A binder for this site on phosphoribosylformylglycinamidine (FGAM) synthase from Bifidobacterium faces two kinds of chemistry. Acidic helices lie beside loops bearing hydrophobic side chains, and covering the nonpolar surface risks stripping water from nearby charges.

Target sequence: MTEVVSDAPVNPWGLDLDDPFIALRLTAERLSLVRYVFVVQIEDGIATAGQRASLEYADAVLIGWPDEHAKGLDAPTDEDRRTIDEQIRLMEEYVDKFRTMEQDGDIDGMTDTLIRITERVARVRSIYQPKFLLPTFAEIRRVVQDEWDEDMGKIDSDTVMNDNGESGLAKDVQKAALDADEAGRGTDRASE

Starting minibinder, 63 residues: MPFRNMSFSEKMALVARAYEEFDGDEEAMRRALRAAGGTERSAKLYIRLYKNREYFNRYFRER

Predicted complex (target, then binder):
Amino acid sequence: MTEVVSDAPVNPWGLDLDDPFIALRLTAERLSLVRYVFVVQIEDGIATAGQRASLEYADAVLIGWPDEHAKGLDAPTDEDRRTIDEQIRLMEEYVDKFRTMEQDGDIDGMTDTLIRITERVARVRSIYQPKFLLPTFAEIRRVVQDEWDEDMGKIDSDTVMNDNGESGLAKDVQKAALDADEAGRGTDRASE
Amino acid sequence: MPFRNMSFSEKMALVARAYEEFDGDEEAMRRALRAAGGTERSAKLYIRLYKNREYFNRYFRER
């Protein structure tokens, strides 16, 4: 990876490149390392919503990944392998940018680049594990935004109108139960 | 600490407890996570993530 003279996937750990499942290990290990570096660069407890979302996305994509799971998977087709190789190439380009941004202290750039790296790893994982329904970043961002709005709403606009421990935001007045008659879409209620 | 303020690992651990407590009943789990301070969207996501992980973990443990 640090060798920029080659277009082939980098093998910084001496992994068996003939192993048809090498891409799962390589991409997961790369994302794990980048994630660790990112966590070191941000201070706990003051992470922005964007930083939280990028980190949560990486965690979600890495969930349930051990080496042993590869035993039950089909080897990729030739077409899938070409797609995997392109995703690894793109991932390594983003890793290089991430390292430069780390040296420069560019936390906002690192945040965006972590998302890009995570997207490449999710793409590879989806080819091997299509039944493992990974979230998109957009889905994660929406989750984080809901959580942010809930905290801010309780402090700002909704505390007077919908501070409903029993009757407003968090309770019965809210359409908390998704299985109420609003089955067509989720309810805005926060209560049961 | 409300569910929405937990770390990823803490959220997954609480979902695991809810799964055990309610025998995997998603509606009951979702209500419990909401009562613990989660949003609807977060509860649904984390239940999905937990069940996917458990499917793969059980598969490998039984080999």

All structures and effects on binding were computed, not measured. Substitutions always refer to the binder, and each design was made from the current lead and compared with it.

## Design 1

N5R + Y59F was predicted to bind better than the starting sequence and became the current lead. In the binder's N-terminal loop, Asn5 had only grazed target Asp151, whereas the longer, cationic arginine formed a salt bridge with it. In the C-terminal tail, Phe59 lost the tyrosine's contact with target Gly72. The bridge was the likelier benefit, although neither substitution was tested alone.

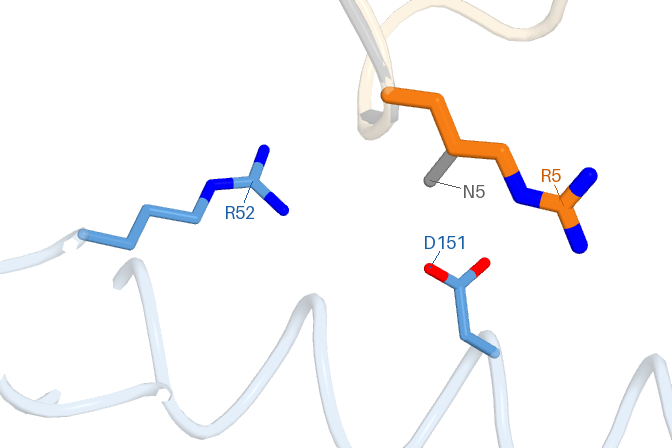
N5R near target Arg52 and Asp151, with the old binder overlaid on the new pose, the old side chain gray, the new one orange and target residues blue. Throughout, dashed lines are the polar contacts of just the one model drawn; the text follows the consensus of the predictions, so the two can differ.

## Design 2

E21F + A35I was expected to reduce affinity. Binder position 21, in helix 1, made no lasting contact before or after, while Ile35 in helix 2 gained packing against target Ala170 and Val173. These contacts did not explain the decline, and the pair was dropped.

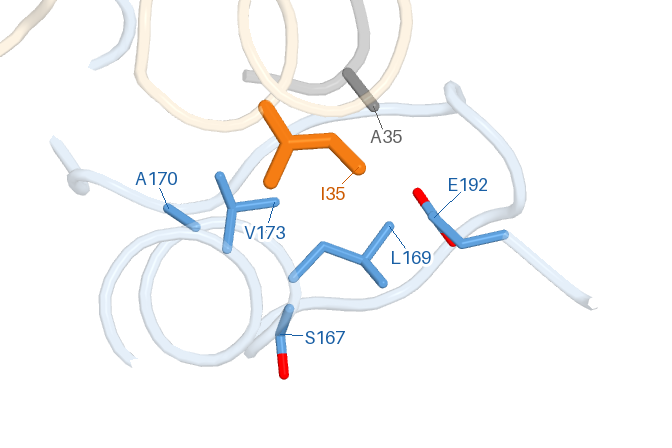
A35I with target Leu169, Ala170 and Val173.

## Design 3

With R4K + E21K, the modelled interaction became much weaker. The binder's loop residue Arg4 had formed a salt bridge with target Asp151; lysine paired with Glu150 instead. Its compact ammonium group may have been a poor substitute for arginine's broad guanidinium. However, the charge reversal at binder position 21, still off the interface, could also have contributed.

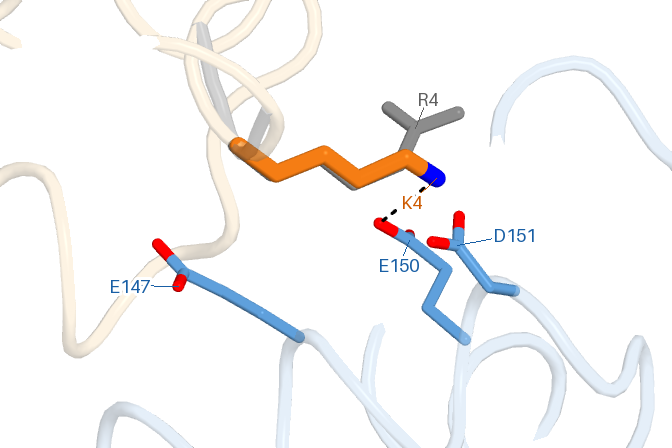
R4K overlaid beside target Glu147, Glu150 and Asp151.

## Design 4

K51F + N52Q, both in helix 3, was predicted to be advantageous and was carried forward. Binder Asn52 had rested against target Phe132. Glutamine, one methylene longer, kept that contact, packed against target Leu133 and hydrogen-bonded to its backbone. Binder position 51 had no stable partner in either form, making glutamine the more plausible contributor.

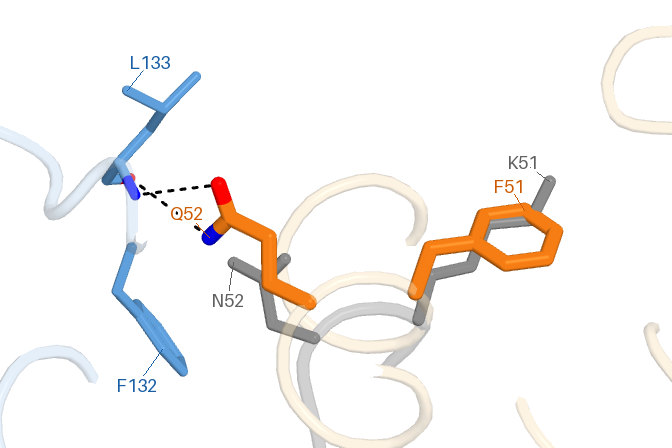
N52Q and K51F with target Phe132 and Leu133.

## Design 5

The helix 3 pair L49V + R53T was predicted to bind worse. Binder Leu49 had spanned target Ile63 and Pro135, but valine reached only Ile63. Thr53 merely brushed target Ile63 and Gly64, where arginine had packed. Shortening both side chains probably left this nonpolar patch less well covered.

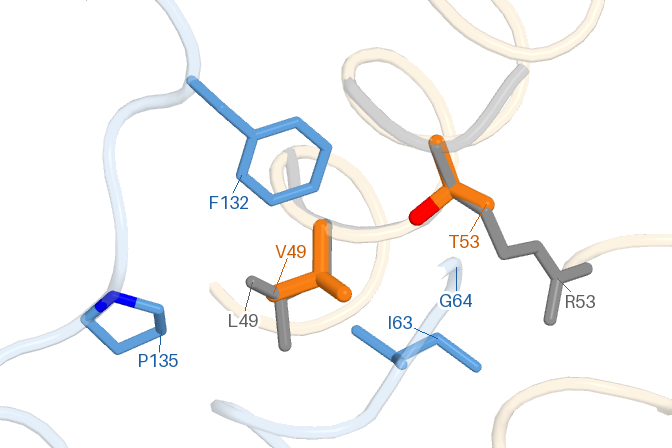
L49V and R53T overlaid near target Ile63, Gly64, Phe132 and Pro135.

## Design 6

F60N + R61M left predicted binding essentially unchanged, and the current lead stood. In the binder's tail, Phe60 had lain against target Lys71, Gly72 and Leu73, and Arg61 against His69. Their replacements made only glancing contacts, suggesting that this packing contributed little.

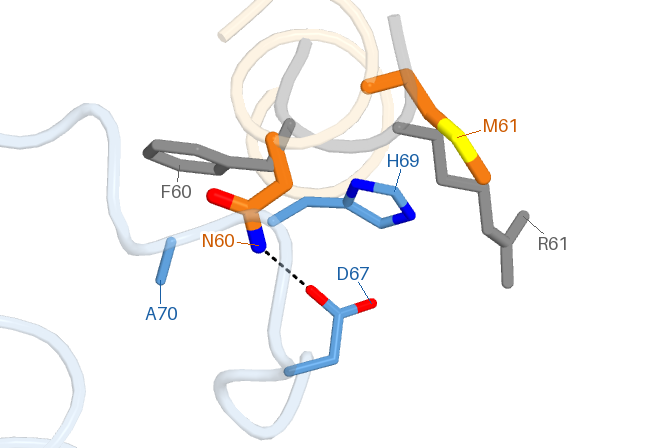
F60N and R61M overlaid near target Asp67, His69 and Ala70.

## Design 7

F56L + F60L was predicted to be tolerated, without a gain, and was not retained. In binder helix 3, Leu56 kept contact with target Phe132 but gave up Pro66 and Gln129. In the tail, Leu60 moved to target His69. Neither aromatic ring appeared essential.

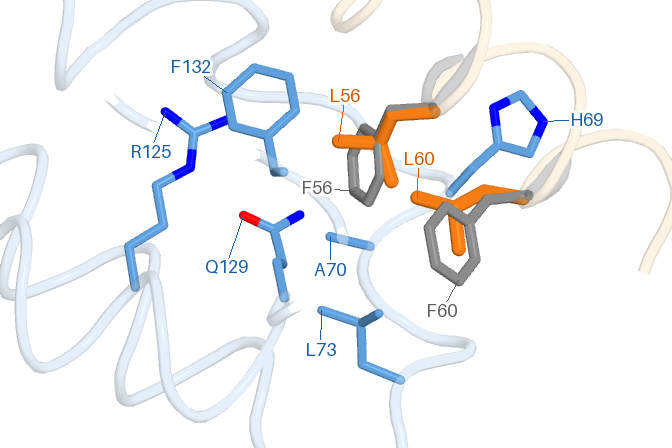
F56L and F60L overlaid near target His69, Leu73, Gln129 and Phe132.

## Design 8

T39S + L45F was expected to reduce affinity sharply. The binder's loop residue Thr39 had packed against target Asp146 and Glu147, and serine, lacking the methyl group, made only slight contact. In helix 3, Leu45 had sat on target Pro135 and Val143; phenylalanine also reached Glu139 and Ile140. Yet the binder shifted, and its Leu49 lost target Ile63. Excess bulk, lost threonine packing or both may have been responsible.

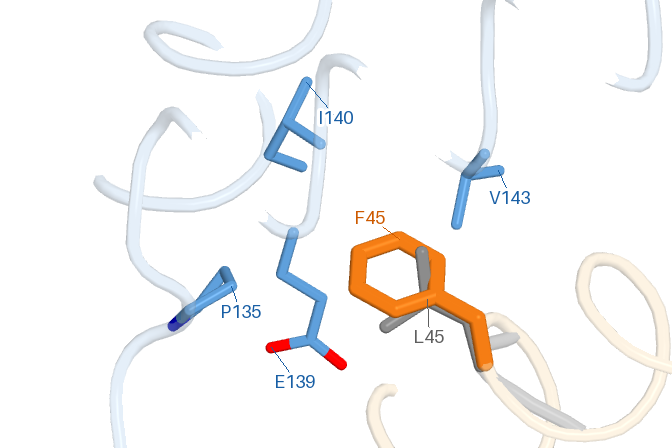
L45F overlaid among target Pro135, Glu139, Ile140 and Val143.

## Design 9

R41D + R61H made no appreciable difference to the modelled interaction and was set aside. In binder helix 3, Arg41 had formed a salt bridge with target Asp146 while lying near the like-charged Arg142. Aspartate reversed the arrangement, pairing with Arg142 but facing Asp146, so attraction and repulsion plausibly offset each other in both versions. In the tail, His61 traded packing on target His69 for a faint contact with Asp67.

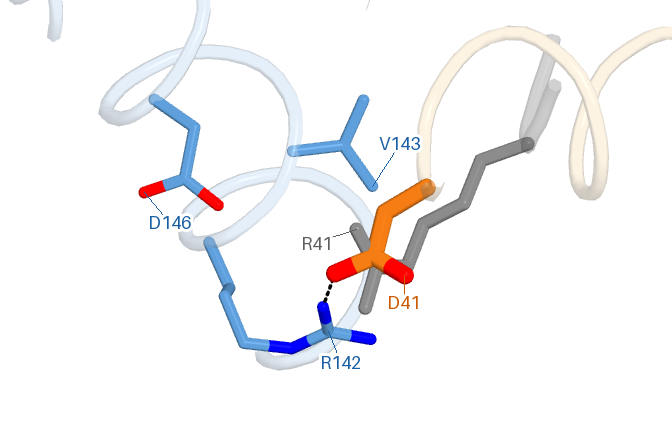
R41D with target Arg142, Val143 and Asp146.

## Design 10

Q52N + R61G was predicted to be damaging. Asparagine at binder position 52 kept the hydrogen bond to the backbone of target Leu133 but no longer packed against that residue. Gly61 scarcely met target His69, and binder Leu49 slid from target Ile63 to Ala60. The result was consistent with a benefit from glutamine's length.

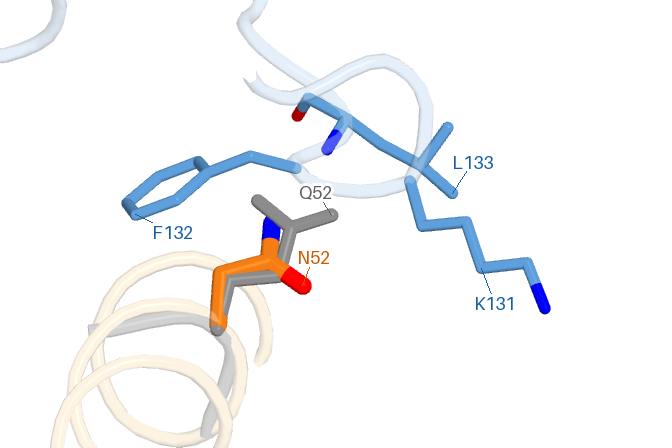
Q52N overlaid beside target Lys131, Phe132 and Leu133.

## Design 11

Q52N + N57S weakened the modelled interaction. Binder Asn52 again kept the backbone hydrogen bond, this time losing packing on both target Phe132 and Leu133. Position 57, also in binder helix 3, had no steady partner as asparagine or serine. Two declines sharing Q52N strengthened the inference that glutamine's packing mattered beyond the hydrogen bond.

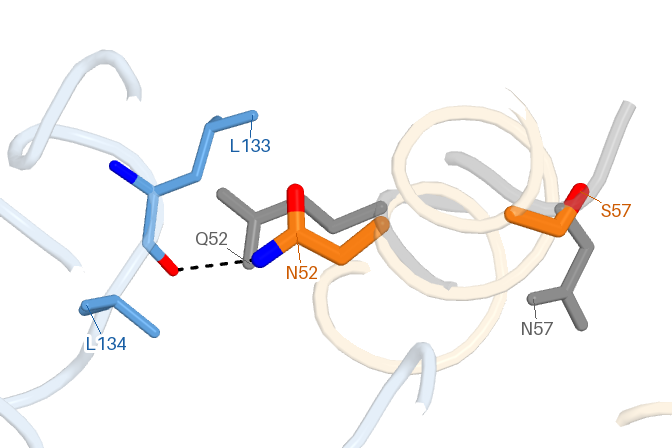
Q52N and N57S overlaid near target Leu133 and Leu134.

## Design 12

R4H + R61Y was predicted to bind worse than the current lead. Binder His4, shorter than arginine and mostly neutral, still touched target Glu147 and Asp151 but formed no salt bridge. Tyr61 added packing on target Ala70 and a hydrogen bond to the backbone of Asp67, apparently without compensating. Both designs that replaced binder Arg4 had thus lost its bridge to target Asp151.

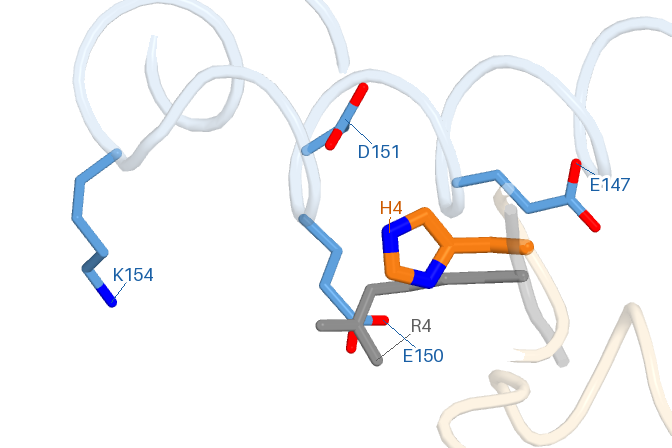
R4H with target Glu147, Glu150, Asp151 and Lys154.

## Design 13

S42E + R53I, in helix 3, was predicted to be severely damaging. Binder Ser42 had hydrogen-bonded to target Glu147, and glutamate replaced that bond with two neighbouring negative charges. Ile53 preserved packing on target Ile63 and Gly64 and added Phe132, although binder Leu49 lost Ile63. Repulsion was the most evident explanation, but it was not isolated.

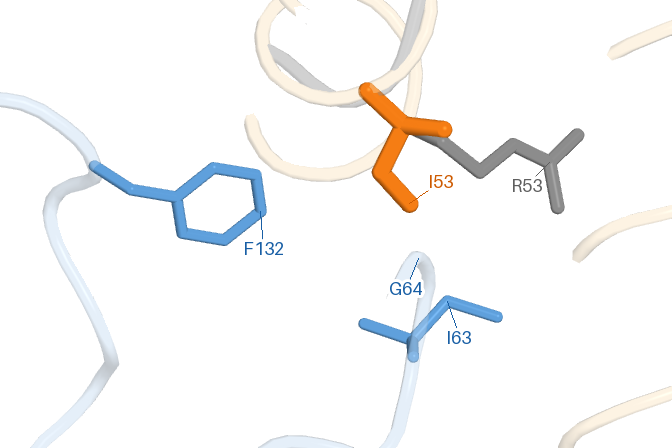
R53I overlaid near target Ile63, Gly64 and Phe132.

## Design 14

M12L + R58G was expected to enhance affinity, and both substitutions entered the current lead. In binder helix 1, leucine packed against target Ile63 as methionine had, while tail position 58 remained without a stable contact. The pose shifted, but these contacts offered no clear reason for the gain.

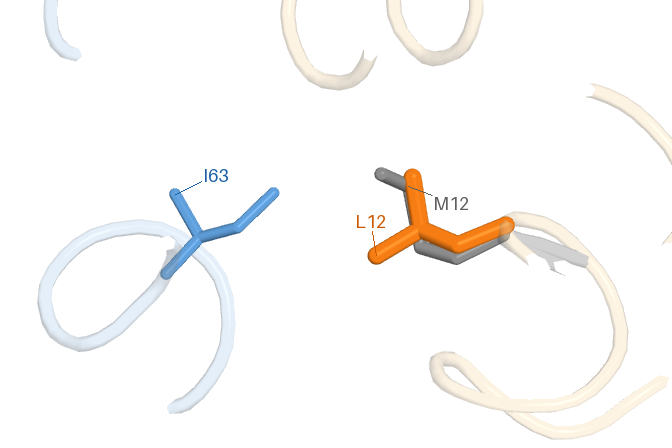
M12L overlaid beside target Ile63.

## Design 15

The helix 1 pair K11L + F22I was predicted to bind far worse, and the binder could not be placed reliably. Its Lys11 had formed a salt bridge with target Glu147, which leucine could not supply. Binder Phe22 had made no persistent target contact but might have supported the fold, so either loss could have mattered.

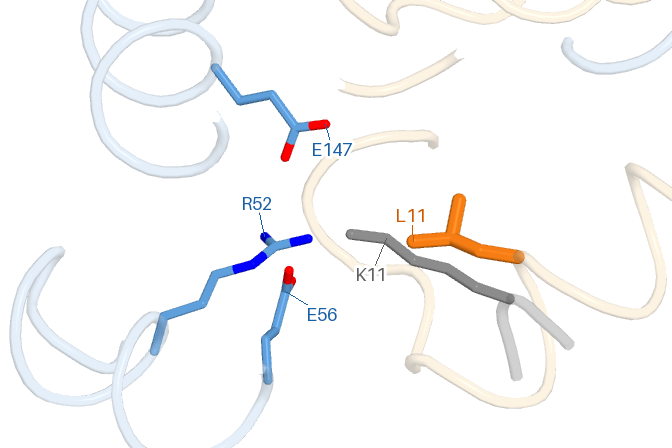
K11L with target Arg52, Glu56 and Glu147.

## Design 16

With E20R + L45Y, the modelled interaction got weaker. In binder helix 1, Arg20 lost the glutamate's marginal contact with target Arg185. Tyr45, like phenylalanine earlier, extended to target Glu139 and Ile140 while other contacts suffered: binder Tyr46 lost packing on target Glu56, and binder Arg48 lost its hydrogen bond to the Leu133 backbone. An aromatic ring here may have pushed helix 3 out of position.

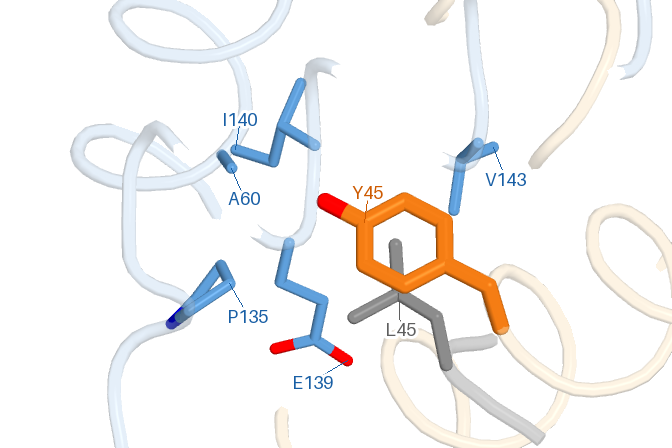
L45Y with target Pro135, Glu139, Ile140 and Val143.

## The resulting interface

Design 14 was the best overall and was predicted to bind far better than the start, with a confidently modelled interface. It carried N5R + M12L + K51F + N52Q + R58G + Y59F.

Final sequence: MPFRRMSFSEKLALVARAYEEFDGDEEAMRRALRAAGGTERSAKLYIRLYFQREYFNGFFRER

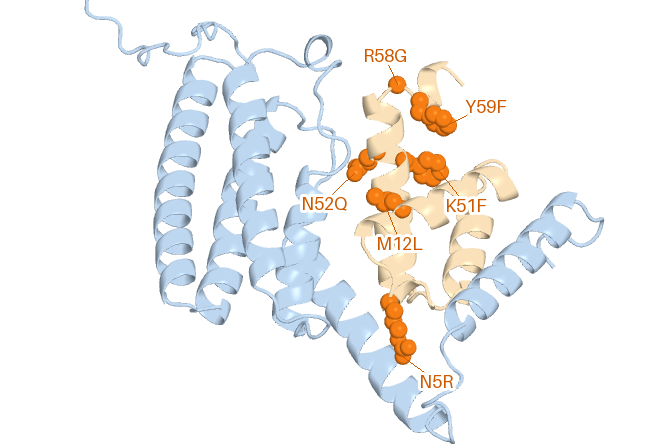
The final complex, with the target pale blue, the binder pale orange and side chains that differ from the start as orange spheres.

Because substitutions came in pairs, preferences at single positions remained inferences. Facing the target's acidic helix, the predictions favored arginines at binder positions 4 and 5 for Asp151, with lysine at 11 and a small hydrogen-bond donor, serine, at 42 for Glu147. Over target Ile63, Pro135 and Val143, they favored leucines at binder positions 12, 45 and 49, supported by Thr39 and the long Arg53. Glutamine at 52 suited target Phe132 and Leu133. Binder Phe8, Tyr46 and Arg48 also made contacts but were never varied, while positions 41, 56, 60 and 61 tolerated some change.

The predictions argued against replacing binder Arg4 or Lys11, placing an acid at 42, introducing an aromatic ring at 45, or shortening the side chains at 49, 52 and 53.